# Fitting a minibinder to a greasy, arginine-rich surface

A surface that mixes exposed hydrocarbon with positive charge makes competing demands on a binder. Nonpolar groups need to be shielded from water, while arginines are costly to cover unless they receive polar partners. The site considered here, on a DUF4232 domain-containing protein from Streptomycetaceae, posed this problem for a 63-residue minibinder.

Target sequence: MTSISRRALVLASAALFAATGATVGATGAQAADGAQGAKASPPVPNCQVSDLHLSIGRVTAGAGSVFVPIQFQNVNPHNCVMRGYPVVVLLDQGKRPITFPARRSFNRPVTTVTVRTGHKAFATIRTNNQGFGPRCRPPSSFIRVFPPGAGGNSALITYRLRVCGMFRVSPVSLTAP

Starting binder sequence: SDDSDDDDFDIKKIIKLIKEHIPNPEDQEYLLDLLKDFIKDDDDDDFDIDGFEIFLKFLKKQN

The predicted pose of the binder on its target:
């Protein structure tokens, strides 16, 4: 159809054949019933800290940066969803914060991921390599992680990490870095 | 640090949140020192204010 007056033709057409039946052109009463029965399972819940085992994955380096993946393994027999950024803070041996929360990295889209039983989601910390960035903070004894959508609950990972200059975290994804 | 678009990174808001959530004066001073260093070392406005509030509420519970 061309962009102009053919619009009026479309709006008038098929349905009005059944004008005498009135009900008829769109006697889709059956279709309405079918739509009602289309509901399946209840919505998949957000991953809670109790559903997850958190760990540090394979650390890589490149272009003056260190990439530290946080792994969120679903250890619950049911699927759960995650969307957005974890809150990530480094702590000293006394569990005092040595950083503010990591800033958000916008280098990938924010998506909702379904984490199947036994499978992992990932969010990657990025910081400068020692000697390539600005001043470094003292090394952590712990990383505290608040998974997105987990109601402000957190998990603690025992891990020695030194942040230099930048301290950023990606959104969660199913793709291993 | 931006006047027009970036009201989310407002140092006054961050200081206000610290004082609201953290009653202990020594802990407030410690966090304000971290804020001072945090501002100096970052060239980006991607601060997560909602995540920061989650963190402060957690710290409050630990006291």
């Amino acid at each position: 159809m061309t962009s102009i007056s053919r619009r009026a033709l479309v709006l008038a057409s098929a349905a009005l054949f059944a004008a005498t039946g009135a009900t008829v052109g769109a006697t889709g009463a059956q279709a309405a019933d079918g739509a009602q029965g289309a509901k399946a399972s209840p919505p998949v819940p957000n991953c809670q800290v109790s559903d997850l085992h958190l760990s540090i994955g394979r650390v890589t380096a490149g272009a003056g940066s260190v990439f530290v993946p946080i792994q969120f393994q679903n250890v619950n027999p049911h699927n759960c969803v995650m969307r957005g950024y974890p809150v990530v803070v480094l702590l000293d041996q006394g569990k005092r914060p040595i950083t503010f929360p990591a800033r958000r990295s916008f280098n990938r889209p924010v998506t909702t991921v379904t984490v199947r039983t036994g499978h992992k989601a990932f969010a990657t910390i990025r910081t400068n390599n020692q000697g390539f960035g600005p001043r470094c903070r003292p090394p952590s004894s712990f990383i505290r992680v608040f998974p997105p959508g987990a109601g402000g609950n957190s998990a603690l990972i025992t891990y020695r990490l030194r942040v230099c200059g930048m301290f950023r975290v990606s959104p969660v994804s199913l793709t291993a870095p | 640090s931006d006047d027009s678009d970036d009201d989310d990174f407002d140092i006054k808001k961050i200081i206000k949140l610290i004082k609201e959530h953290i009653p202990n004066p020594e802990d407030q001073e410690y966090l304000l020192d971290l804020l001072k260093d945090f501002i100096k070392d970052d060239d980006d406005d991607d601060f997560d204010i909602d995540g920061f509030e989650i963190f402060l509420k957690f710290l409050k519970k630990q006291n």

All structures and outcomes below were computed, and none was tested by experiment.

In the starting model, the binder's helix 2 lay along a target loop containing P97, I98 and F100. Helix 3 reached the target's P101 and the strand residues V89, R144 and F146. Aspartates in helix 2 and the following loop faced the target's R103, R135, R137 and R168. Each step made one substitution in the incumbent, the best design up to that point, and was judged against it.

## Step 1: Y30→I

Y30→I, in helix 2, left the ranking essentially unchanged. The tyrosine had rested against the target's R96 and P97 and hydrogen-bonded to the P97 backbone, whereas isoleucine, shorter and without a hydroxyl, only grazed P97. Elsewhere, binder I14 gained contact with target F100, and binder D44 lost its hold on target R103 and R168. Gains and losses may have balanced, and Y30 stayed.

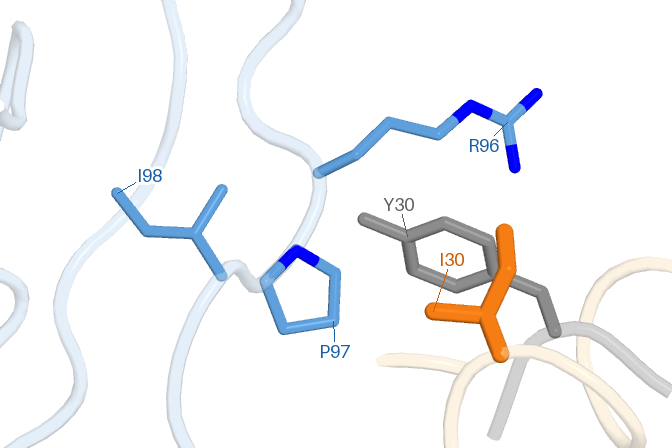
Y30→I beside target R96, P97 and I98, with the old side chain in gray, the new one in orange and target residues in blue. These views use one predicted model apiece and draw its polar contacts as dashes; only those that persist from model to model count as bonds in the text.

## Step 2: F58→W

F58→W, in helix 3, gave a better predicted binder. Phenylalanine had packed against the target's R144 and F146, and tryptophan kept both contacts while extending to L91. The larger indole ring probably covered more of this strand surface, where even the arginine offers a flat face for packing. Binder D46 also gained a salt bridge to target R168. The W58 design became the incumbent.

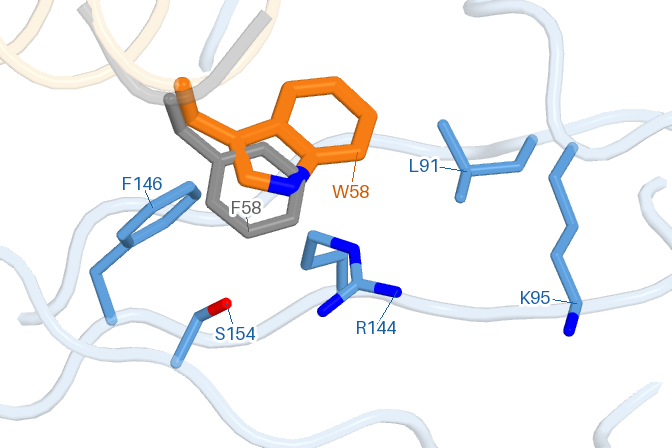
F58→W with target L91, R144 and F146.

## Step 3: F55→I

With F55→I, also in helix 3, the design ranked lower. The phenylalanine had bridged the target's strand residue V89 and its loop prolines P97 and P101. Isoleucine kept V89 and P101 and added V87 and F146, but gave up P97. Aromatic rings pack well against proline, and the new contacts apparently could not replace that fit. F55 was retained.

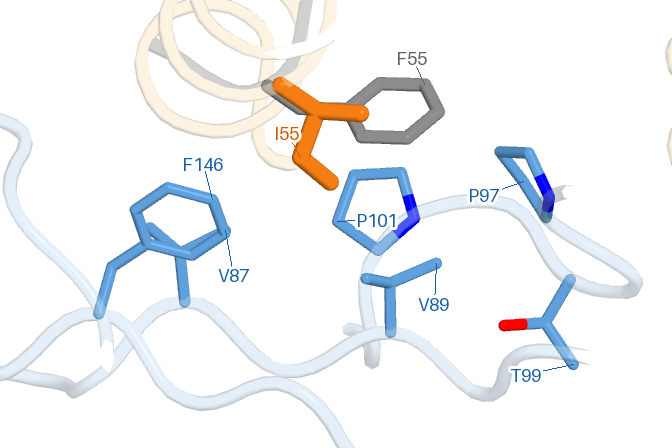
F55→I among target V87, V89, P97, P101 and F146.

## Step 4: I14→V

The helix 1 substitution I14→V was computed to be neutral. Both side chains lay at the fringe of target F100, so removing one carbon while keeping a branched, nonpolar residue altered little. In the binder's loop, D46 traded a salt bridge with target R168 for one with R104. The incumbent was unchanged.

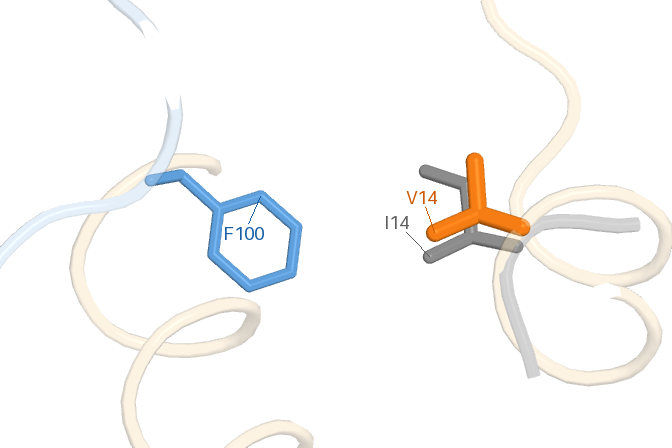
I14→V near target F100.

## Step 5: D42→S

D42→S, in the loop after helix 2, ranked about level with the incumbent. The aspartate had formed salt bridges with target R103 and R168, and its backbone had hydrogen-bonded to R103. Serine hardly reached either arginine. Exposed ion pairs often contribute little net energy, and neighboring binder aspartates may have supplied enough negative charge. The serine was not adopted.

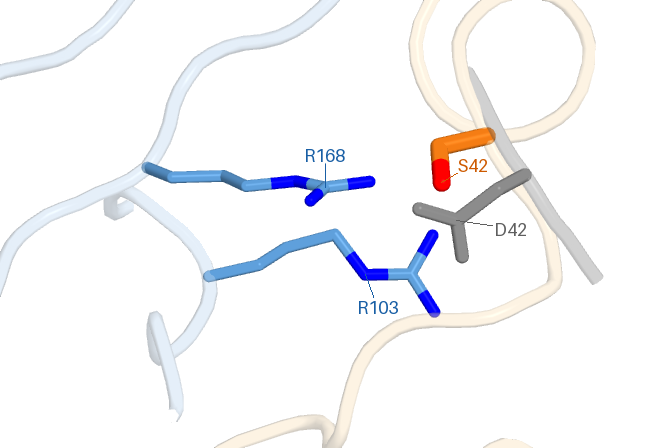
D42→S with target R103 and R168.

## Step 6: L31→M

L31→M, in helix 2, was predicted to bind more weakly. Leucine had only brushed target F100, while methionine packed against it, as now did binder I14 and F47. Binder D46 lost its packing on target R103, but the contacts do not readily explain the decline. The flexible, unbranched methionine may have fitted the binder's own interior less well. L31 remained.

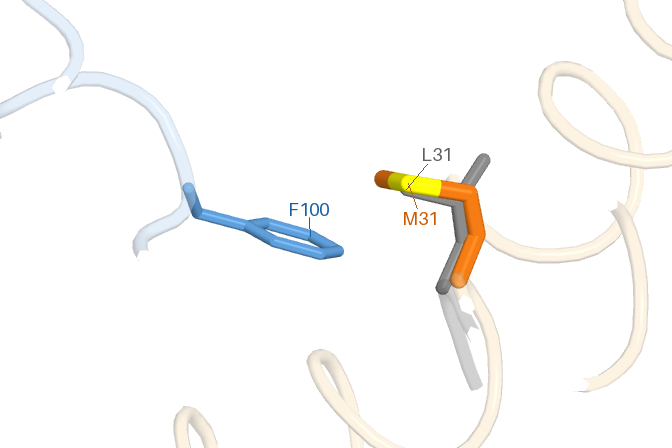
L31→M beside target F100.

## Step 7: F55→L

F55→L produced a poorer predicted binder. Leucine held on to target V89 and P101 but, like isoleucine, lost P97, and binder W58 slipped off target L91. New contacts from binder L34 and D37 did not make up the difference. Two aliphatic replacements had now missed the same proline, suggesting that position 55 needed the reach of a ring as well as hydrophobicity. The incumbent stood.

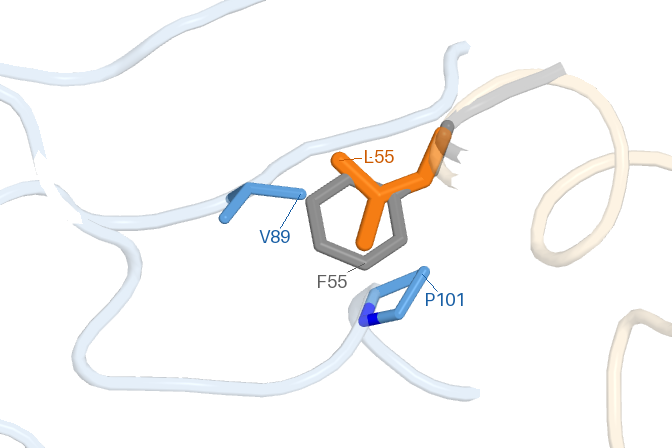
F55→L with target V89 and P101, the old binder superimposed on the new pose.

## Step 8: L31→A

L31→A ranked far lower than the incumbent. Alanine, like leucine, made only marginal contact with target F100. Binder Y30 lost its packing on target R96, while binder D27 and D37 gained salt bridges to target R96 and R137. These shifts hardly account for so large a drop. Together with the methionine result, it suggested that leucine's size and shape supported the binder's fold behind the interface. L31 was kept.

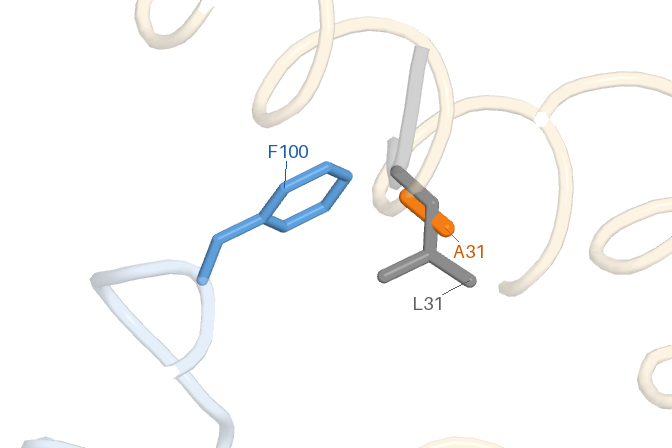
L31→A near target F100.

## Step 9: F55→W

F55→W was computed to be neither favorable nor unfavorable. Tryptophan preserved the contacts with target V89, P97 and P101 and added F100 and F146. However, binder W58 lost target L91, and binder L59 lost target P97. An aromatic ring again seemed to suit the position, although its extra bulk may have come at its neighbors' expense. Phenylalanine stayed.

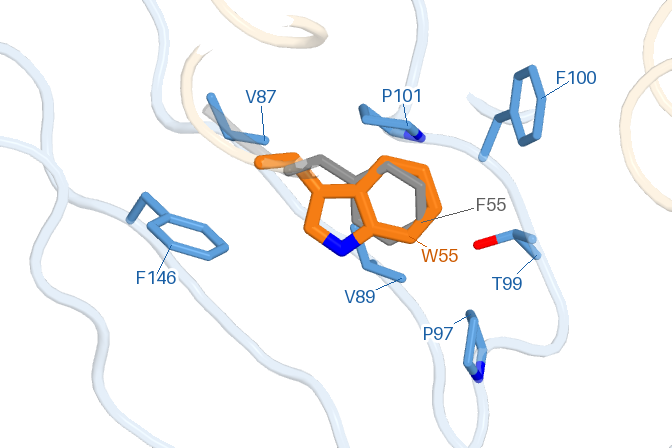
F55→W among target V89, P97, F100, P101 and F146.

## Step 10: L35→F

The ranking scarcely moved with L35→F in helix 2. Both residues packed on target F100, and the ring found no additional partner. Binder D37 gained a salt bridge to target R137 as binder D46 lost one to R168. Either large nonpolar side chain appeared adequate here, and the leucine was retained.

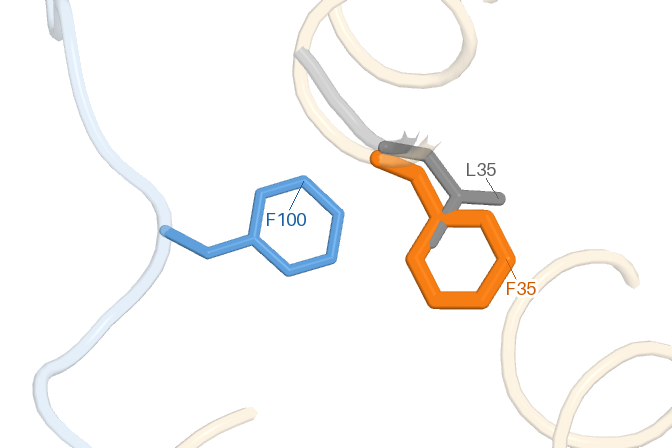
L35→F against target F100.

## Step 11: D41→N

D41→N, at the end of helix 2, made no appreciable difference to predicted binding. In the incumbent, the aspartate packed against target G165, and the similarly shaped but neutral asparagine did the same. Binder D42 lost a salt bridge to target R103 but gained contact with M166. The charge at position 41 seemed dispensable in this setting, and the incumbent was left as it was.

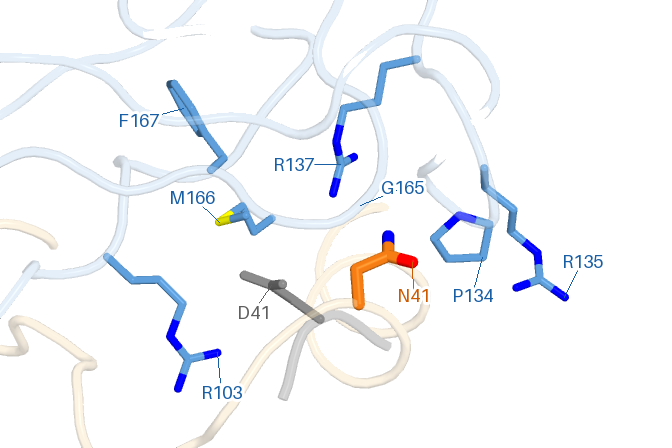
D41→N with target R135, R137, G165 and M166.

## Step 12: F38→E

F38→E, in helix 2, was predicted to bind more tightly. Phenylalanine had packed against target F100 and R103, with a backbone hydrogen bond to R103. Glutamate gave up the R103 contacts but still packed on F100, and it added a hydrogen bond to the F100 backbone and a salt bridge to target R137.

The position lay where the nonpolar loop met the arginines. Glutamate probably suited both, offering methylene groups to the aromatic ring and a carboxylate to polar groups that phenylalanine could not satisfy. The design carrying E38 and W58 became the incumbent.

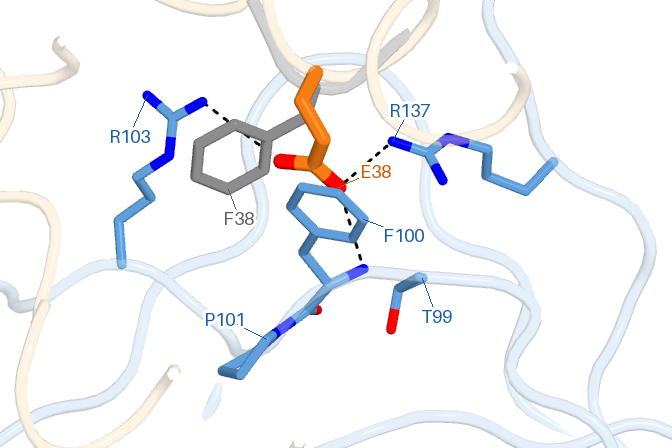
F38→E with target F100, R103 and R137.

## Step 13: I14→A

I14→A was computed to be unfavorable. In the new incumbent, I14 packed on target F100, whereas alanine made no lasting contact with the target. Binder F47 also lost its packing on target R103. Valine had been tolerated earlier, so a lone methyl group was probably too small to help enclose F100 or to brace helix 1. I14 stayed.

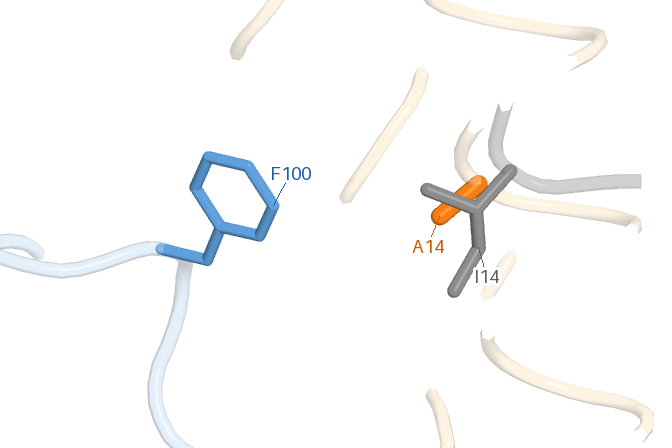
I14→A near target F100.

## Step 14: D42→Y

D42→Y ranked alongside the incumbent. By this stage the aspartate had no persistent target contact, and tyrosine introduced packing against target R103 without evident benefit. Since both a small serine and a large aromatic had been tolerated, this loop position appeared to place few demands on its side chain. D42 was kept.

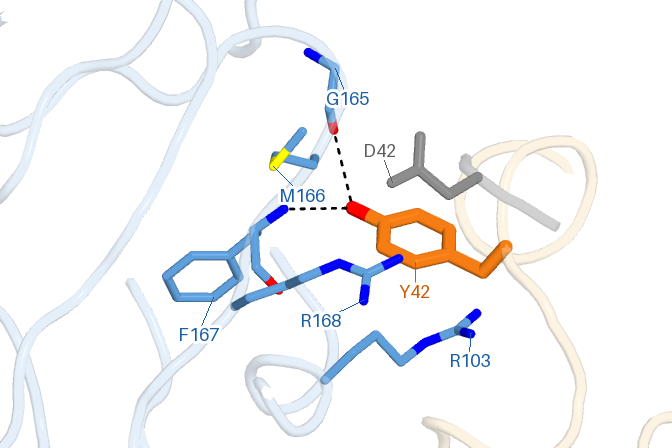
D42→Y with target R103, M166 and R168.

## Step 15: F55→W

F55→W, now made in the presence of E38, again gave no predicted advantage or penalty. Tryptophan added target F100 and F146 to the contacts that phenylalanine had made. Once more, binder W58 lost target L91 and binder L59 lost target P97. The repetition supported the idea that the larger ring merely redistributed packing along helix 3. F55 remained.

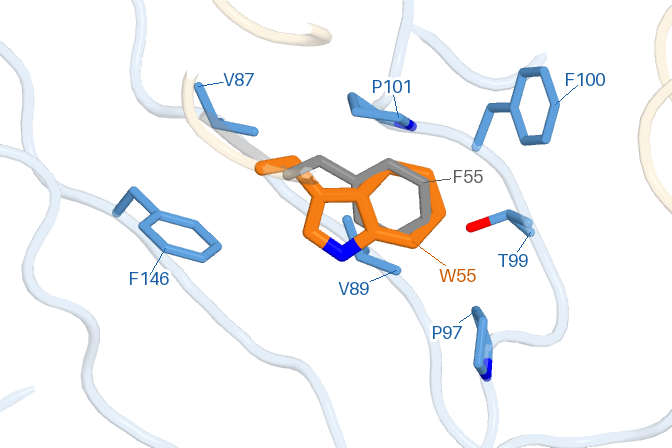
F55→W in the E38 design, with target V89, P97, F100, P101 and F146.

## Step 16: D45→E

The loop substitution D45→E left predicted binding about the same. Neither residue engaged the target consistently. Lengthening the side chain preserved its charge without bringing it a partner, and the incumbent did not change.

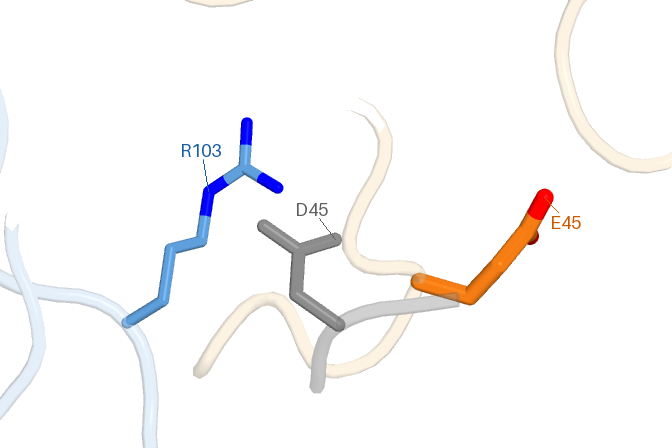
D45→E near target R103.

## Step 17: D43→P

D43→P, in the same loop, ranked higher. Neither aspartate nor proline made steady contact with the target, so the effect was presumably indirect. Binder D41 gained a salt bridge to target R137 and packing on G165, and the backbone of binder D42 hydrogen-bonded to target R103. Binder D46 lost its contacts with target R104 and F106.

Proline restricts backbone rotation and may have steadied the loop in a shape suited to the arginines. Removing one charge from a run of aspartates could also have eased repulsion within the binder. P43 joined E38 and W58 in the incumbent.

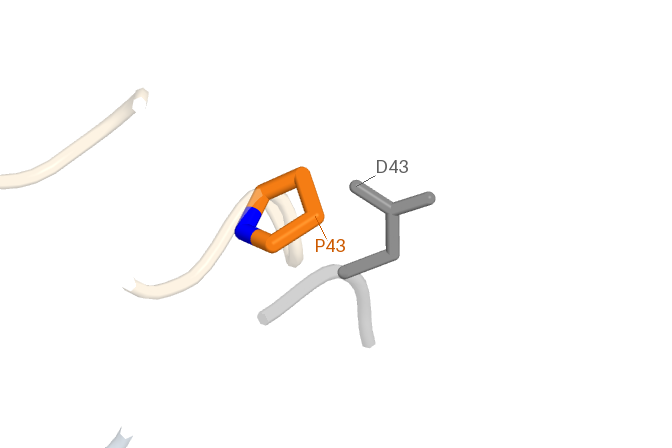
D43→P, with the old binder superimposed on the new pose and no target residue close enough to be drawn.

## Step 18: E38→F

E38→F, which restored the starting residue, gave a much poorer predicted binder. Phenylalanine packed on target F100 and F167 and kept the backbone hydrogen bond to R103 that position 38 made in the incumbent. It lost the hydrogen bond to the F100 backbone and the salt bridge to R137, while binder D42 and D46 lost salt bridges to target R103. The reversal strengthened the inference that the carboxylate mattered more here than added nonpolar surface. E38 was retained.

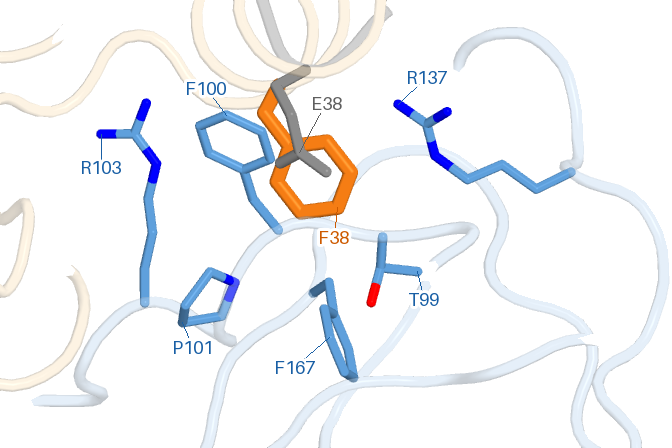
E38→F with target F100, R103, R137 and F167.

## Step 19: K40→A

K40→A, in helix 2, had no clear effect on the ranking. The lysine had sat close to the like-charged target R135. Alanine removed that pairing and made no stable contact of its own, while the backbone of binder D37 gained a hydrogen bond to target R137. Any repulsion had probably been mild, since a flexible lysine can turn toward water. K40 stayed.

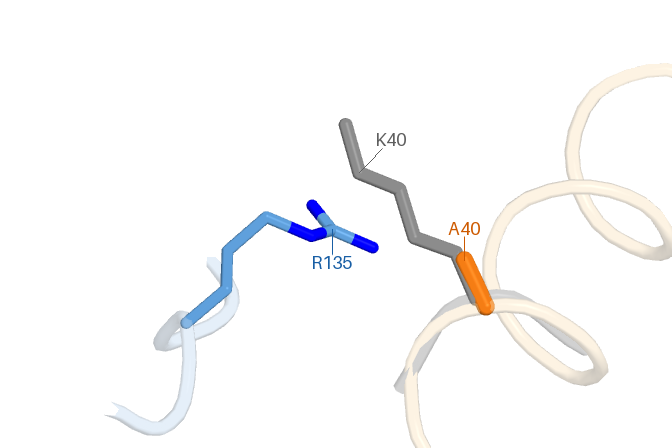
K40→A near target R135.

## The resulting design

The best design overall carried F38→E/D43→P/F58→W. It ranked far higher than the starting binder, and its interface was predicted with confidence.

Final binder sequence: SDDSDDDDFDIKKIIKLIKEHIPNPEDQEYLLDLLKDEIKDDPDDDFDIDGFEIFLKWLKKQN

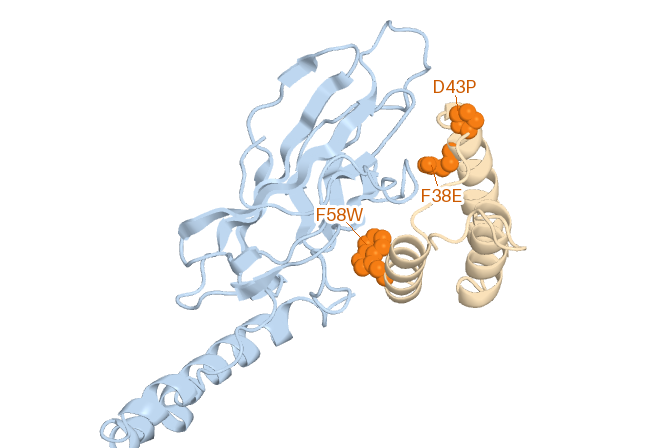
The final complex, with the target in pale blue, the binder in pale orange and the side chains that differ from the start as orange spheres.

## What the predictions favored at this site

The predictions favored a nonpolar enclosure around target F100, formed by binder I14, L34, L35, F47 and F52. Among the positions varied, 14 accepted valine but not alanine, and 35 accepted leucine or phenylalanine. Leucine was preferred at 31 despite its slight contact with the target. On helix 3, the models favored an aromatic residue at 55, spanning target V89, P97 and P101, and tryptophan at 58, covering target L91, R144 and F146.

At the border with the arginines, they strongly preferred glutamate to phenylalanine at binder position 38, where it could pair with target R137 and the F100 backbone. Binder aspartates faced target R103, R104, R135 and R168, but the charges at 41 and 42 were individually replaceable when tested. Proline was favored at 43, probably for its effect on loop shape.

The changes to avoid, by these predictions, were isoleucine or leucine at 55, alanine at 14, methionine and especially alanine at 31, and a return to phenylalanine at 38. Extra contact alone did not reliably raise the ranking. The models favored aromatic rings on the target's prolines and strand surface, and a carboxylate where that nonpolar region met positive charge.